# Fitting a Minibinder to a Burkholderiales Integrase

We start with a helical minibinder of 94 residues, set against an integrase from Burkholderiales, or possibly one domain of it.

The target sequence: MNGVPEDFPRGDTAATIPGAQPKFIARKIDGRYVVGLTKEERHERWKYCEDLAQQLADRTLRKHAAGLISDFDAFYKETEQRVRGQGWDLSNEEVIWLMKRTQILAASPL

The starting binder: SLEELKEKARKSLDKAGDKLKAGEDPEEVIEDVKEELMEIVKDASDEMKDKVYAHVDEFEEDMKAIMKEQGSSEKKLRKQLKPVIKLKVKLFML

In silico complex, binder last:
């Protein structure tokens, strides 16, 4: 079984407020404080995001084959905007990773 | 017509909301509405698919409200909404 890629989000990015120092947010799980994702949570999130990336890459290739993409940079920016608005239960970090992964998966057959 | 298909989709989602209020299993309710919606959109234009997607978004908000009234935790809510999210992903990818 392959491990989660090193670049997949850990959920431990500090909350940033303008003019304030970054702060880490911890959850209490079974009497312990946990910052970010547990190893099991991270693996589940990665599987979810990887599956989405494969579907988005397939969608990208289908639209390209249909002649619907004239500017890939514009297409990916629009796709990211739509994904952010879709309510797919994704953090900002996960959307960034998802879009990068989508572009990698779609790039080979171009 | 576009209005007839929108009405069919809305009615299907309203029925699902009623079943959730009655305490039926969310996974079963969502699977039933998924089958109905996929039949509605199978030959539909992209415009029609987007309209059905918008109705699913409205249904998701209704489901959240129902489950919160029933005392569901955020963790339980997130788990029970997964089938709706999967449906939205499927509609987006069509």

The binder's fourth helix lies across a mostly helical patch of the target. Its Ile85, Val89, Phe92 and Met93 all touch the target's Trp88, while its Tyr53, Arg78, Lys88 and final stretch of backbone make polar contacts nearby.

Every structure and change in binding here is a computer prediction, not an observation. Each trial starts from the best design so far, which we call the parent sequence.

## 1. Valine 89 to proline

The binder's Val89, in helix 4, rests against the target's Leu52 and Trp88. Predicted binding after the change to proline is worse than that of the parent sequence, so valine stays. The variant has no reliable placement on the target. Proline lacks the backbone hydrogen a helix needs, and probably distorts this one.

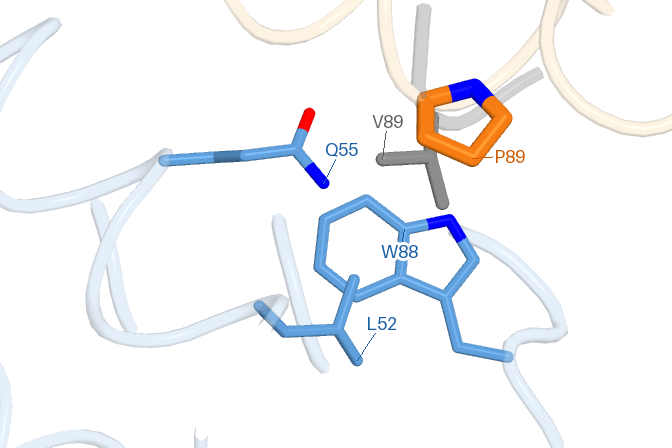
Valine 89 to proline near target Leu52, Gln55 and Trp88, with the old side chain gray, the new one orange and the target's residues blue. Throughout, dashed lines are the polar contacts of just the one model drawn; the description keeps to bonds found in a majority of the models.

## 2. Phenylalanine 92 to tyrosine and leucine 94 to tyrosine

The binder's Phe92, in helix 4, lies among the target's Leu56, Arg59, Arg82, Gln86 and Trp88. Its terminal Leu94 hydrogen-bonds to target Arg62 through the backbone. For the two tyrosines together, computed binding is essentially unaltered, and neither is kept.

Tyr92 retains most of the packing, loses Gln86 and hydrogen-bonds to Arg59, while Tyr94 only grazes Arg62. The site seems to accept either aromatic ring at 92, though the two substitutions could be offsetting each other.

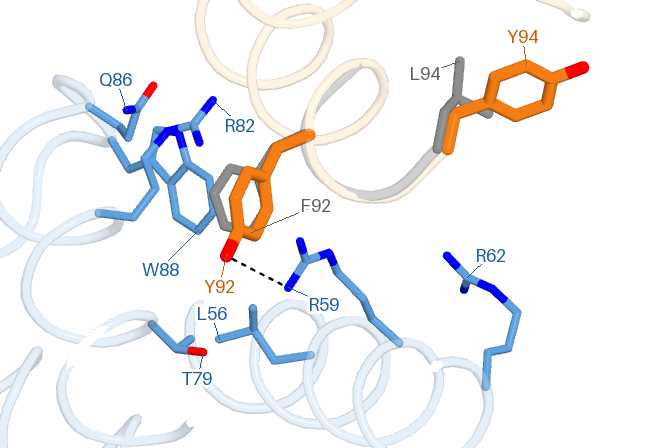
Tyrosines replacing phenylalanine 92 and leucine 94, near target Leu56, Arg59, Arg62, Arg82 and Trp88.

## 3. Phenylalanine 92 to arginine

Now the same ring, cradled by the target's Leu56, Trp88 and their neighbors, becomes arginine. Binding is predicted to be greatly reduced, and we keep phenylalanine. No dependable bound arrangement emerges. The substitution likely costs twice, removing a nonpolar ring and bringing positive charge beside the target's Arg59 and Arg82.

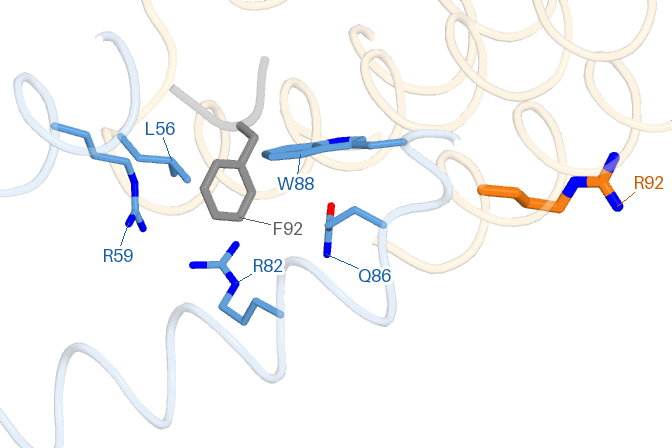
Phenylalanine 92 to arginine, overlaid on the parent's pose, with target Leu56, Arg59, Arg82, Gln86 and Trp88.

## 4. Glutamate 60 to methionine

The binder's Glu60, in helix 3, has no lasting contact with the target. With methionine there, modelled binding is on par with the parent sequence, which we retain. Methionine makes no stable contact either. Elsewhere, binder Tyr53 loses its hydrogen bonds to target Gln86 and Trp88, suggesting that they contribute little.

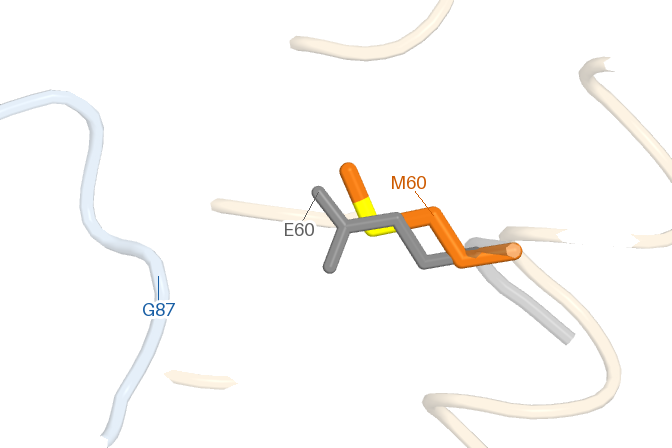
Glutamate 60 to methionine, with target Gly87.

## 5. Isoleucine 85 to methionine

The binder's Ile85, in helix 4, leans on target Trp88. For methionine, the calculation gives about the same binding, so isoleucine remains.

Met85 keeps Trp88 and also reaches target Gly87. Meanwhile, binder Val89 slips off Leu52, and binder Tyr53 loses its bond to the Gln86 backbone. Either nonpolar side chain appears adequate here.

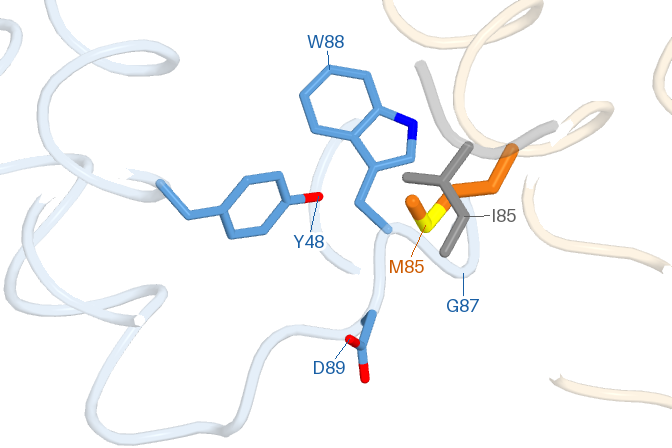
Isoleucine 85 to methionine, with target Tyr48, Gly87, Trp88 and Asp89.

## 6. Leucine 5 to methionine

The binder's Leu5 sits in helix 1, away from the target. With methionine in its place, predicted binding is enhanced, and this becomes the parent sequence.

Met5 is also out of reach. However, binder Asp46 now meets target Arg82, while binder Tyr53 gives up hydrogen bonds to Trp88 and the Gln86 backbone. A subtle repacking of the binder's helices could be responsible.

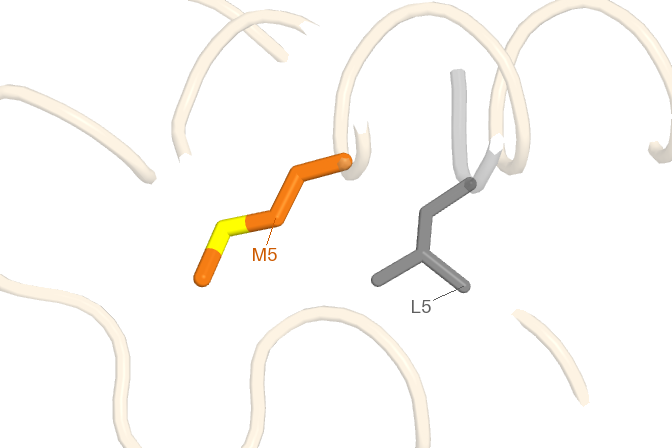
Leucine 5 to methionine, with no target residue near enough to draw.

## 7. Lysine 51 to alanine

The binder's Lys51, in helix 3, makes no persistent target contact. After trimming to alanine, expected binding matches the parent sequence, and we stay with lysine. Alanine also leaves the target alone, so this charge seems to matter little.

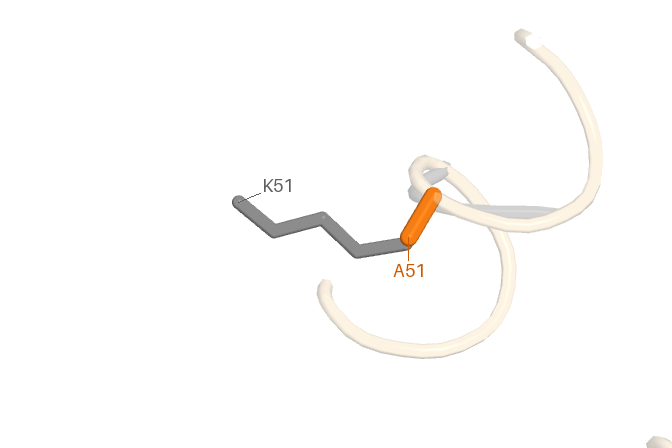
Lysine 51 to alanine, with no target residue in range.

## 8. Phenylalanine 92 to proline

We return to the binder's Phe92, which now touches target Val83 as well as its earlier partners. For proline, computed binding is far weaker, and the substitution is dropped. The variant finds no convincing position on the target. Proline probably leaves the ring's space unfilled and disrupts helix 4 too.

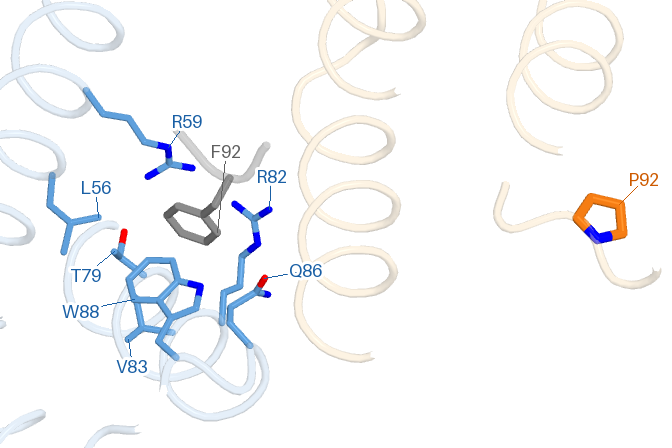
Phenylalanine 92 to proline, overlaid on the parent's pose, with target Leu56, Arg59, Arg82, Val83 and Trp88.

## 9. Leucine 94 to glutamine

The binder's last residue, Leu94, lies just beyond helix 4, its backbone bonded to target Arg62. With glutamine there, modelled binding is enhanced, and we carry it forward.

Gln94 only brushes Arg62, and the hydrogen bond is gone, so the contacts do not explain the gain. A polar side chain may simply suit an exposed chain end.

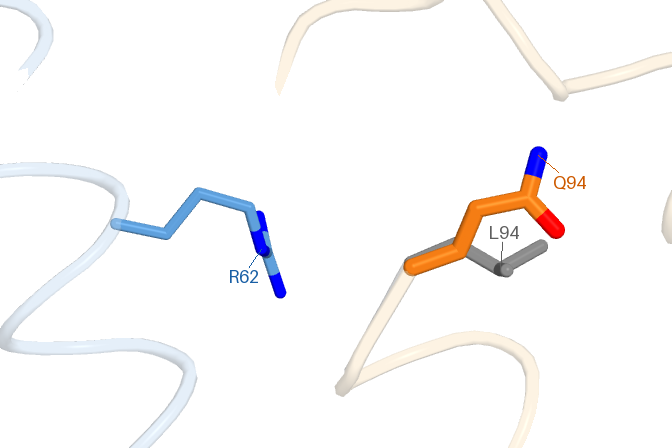
Leucine 94 to glutamine, beside target Arg62.

## 10. Proline 83 to alanine

The binder's Pro83 is within helix 4 but has no steady partner on the target. Predicted binding after the change to alanine is better than that of the parent sequence, so we adopt it.

Ala83 gains no contact, and binder Lys88 even loses its hydrogen bond to the target's Gln86 backbone. Alanine favors helices, so it plausibly steadies the one that carries most of the interface.

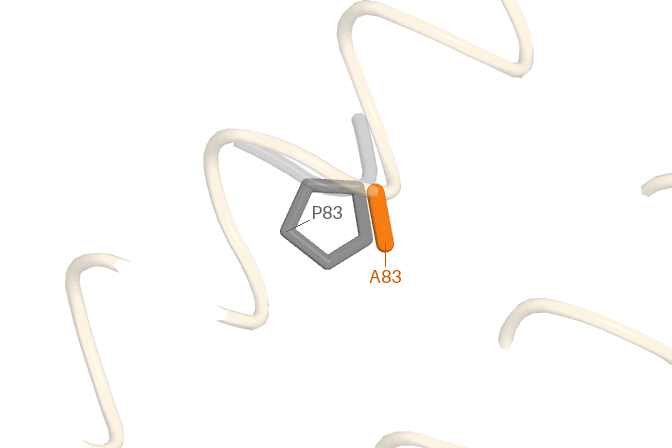
Proline 83 to alanine, with no target residue close enough to show.

## 11. Aspartate 62 to glutamate

The binder's Asp62, in helix 3, does not engage the target. For glutamate, computed binding is about unchanged, and aspartate stays. The longer side chain keeps the same charge and still finds no partner, which fits the neutral result.

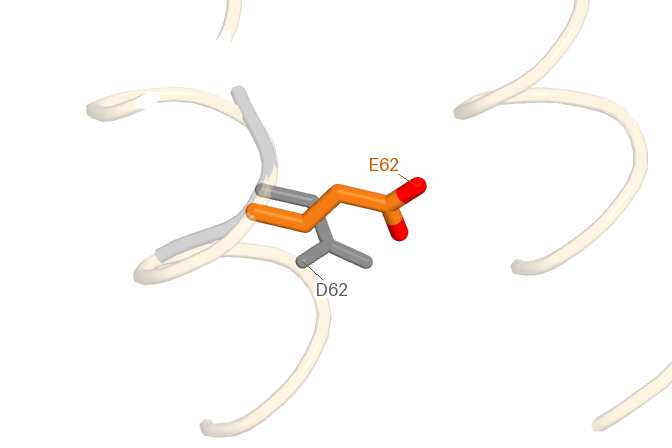
Aspartate 62 to glutamate, with no target residue nearby.

## 12. Lysine 88 to asparagine

The binder's Lys88, in helix 4, now hydrogen-bonds to the backbone of target Gly87. With asparagine substituted, predicted binding is sharply reduced, so we keep lysine. The complex has no trustworthy arrangement. Asparagine is probably too short to reach that backbone, and it is also uncharged and less suited to a helix.

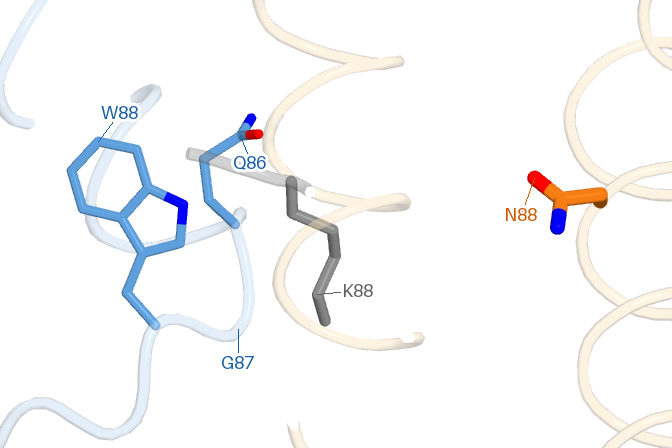
Lysine 88 to asparagine, overlaid on the parent's pose, with target Gln86, Gly87 and Trp88.

## 13. Methionine 93 to leucine

The binder's Met93, at the end of helix 4, touches the target's Gln55, Leu56, Arg59 and Trp88, and its backbone bonds to Arg62. Modelled binding after the change to leucine is far worse than that of the parent sequence, and methionine remains.

Leu93 keeps all of these except Trp88, and binder Lys88 loses its bond to Gly87. Being nonpolar is apparently not enough: methionine's long, unbranched chain seems to reach the tryptophan where leucine cannot.

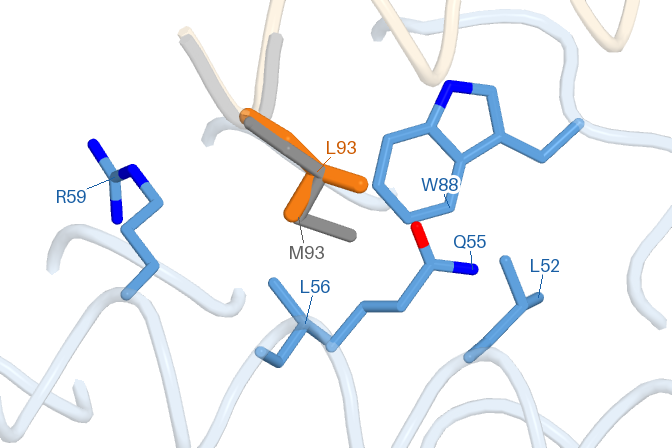
Methionine 93 to leucine, with target Leu52, Gln55, Leu56, Arg59 and Trp88.

## 14. Valine 89 to serine

Back at the binder's Val89, against target Leu52 and Trp88, we try serine. Computed binding is much weaker, and serine is discarded. It still touches Trp88 but loses Leu52. That contact also lapsed in trial 5 at no apparent cost, so the larger problem may be a small polar group in a greasy spot.

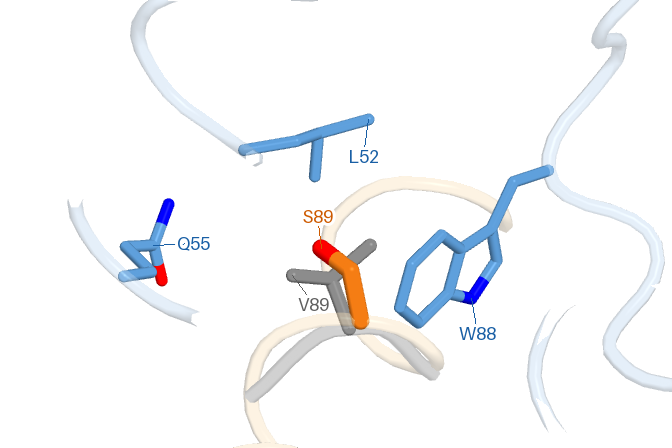
Valine 89 to serine, with target Leu52, Gln55 and Trp88.

## 15. Lysine 34 to glutamate and tyrosine 53 to leucine

The binder's Lys34, in helix 2, has no regular target contact, while its Tyr53, in helix 3, rests on target Gln86. With glutamate and leucine applied together, predicted binding is enhanced, and both enter the parent sequence.

Glu34 stays clear of the target, Leu53 scarcely meets Gln86, and binder Lys88 regains its bond to the Gln86 backbone. Leucine may leave that lysine more room, or the added negative charge may suit this arginine-rich patch. We cannot separate the two effects.

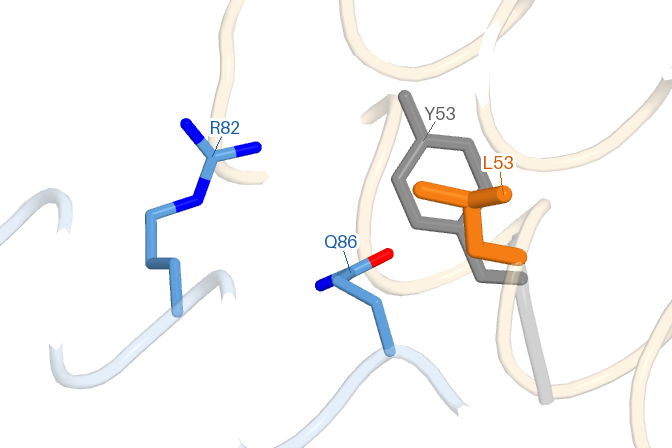
Tyrosine 53 to leucine, with target Arg82 and Gln86.

## 16. Valine 89 to methionine

The binder's Val89, still against target Leu52 and Trp88, now becomes methionine. Expected binding is worse than that of the parent sequence, so valine stays. Met89 keeps both partners and adds target Tyr48, yet the extra reach does not pay. Alongside serine and proline, this suggests a snug site for a compact nonpolar residue that leaves the helix intact.

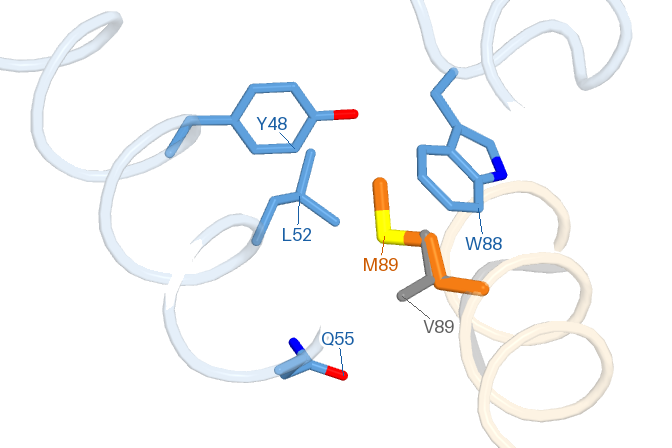
Valine 89 to methionine, with target Tyr48, Leu52, Gln55 and Trp88.

## What this target wants

The best design is the one from trial 15, predicted to bind far better than the start, with a confidently modelled interface. It carries Met5, Glu34, Leu53, Ala83 and Gln94.

The final binder: SLEEMKEKARKSLDKAGDKLKAGEDPEEVIEDVEEELMEIVKDASDEMKDKVLAHVDEFEEDMKAIMKEQGSSEKKLRKQLKAVIKLKVKLFMQ

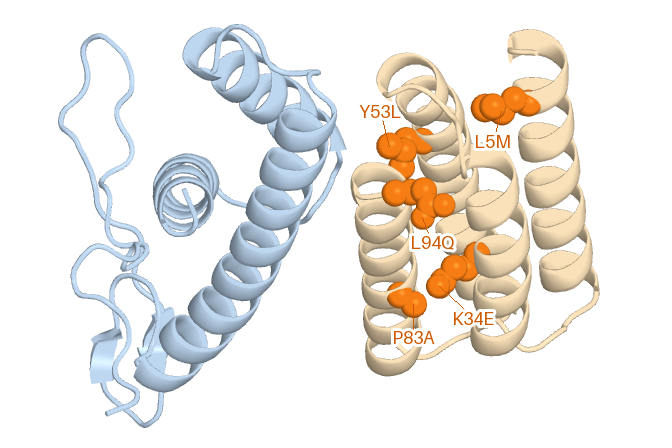
The whole final complex, with the target pale blue, the binder pale orange and the side chains that differ from the start as orange spheres.

The predictions favor a nonpolar face on helix 4 built around the target's Trp88. On the binder, that means isoleucine or methionine at 85, compact valine at 89, an aromatic ring at 92 and long, flexible methionine at 93.

Polar contacts frame this face. Binder Lys88 reaches the backbone of target Gln86 and Gly87, and the Met93 backbone bonds to Arg62. In the final model, binder Asp46 forms salt bridges with the target's Arg59, Lys63 and Arg82, and binder Asp50 with Arg82, although neither acid was varied.

The predictions argue against proline in helix 4, positive charge at 92, a short side chain at 88, a polar or longer one at 89, and leucine at 93. The computed gains all come from positions with little or no final contact, so they favor preserving the central face while refining the binder around it.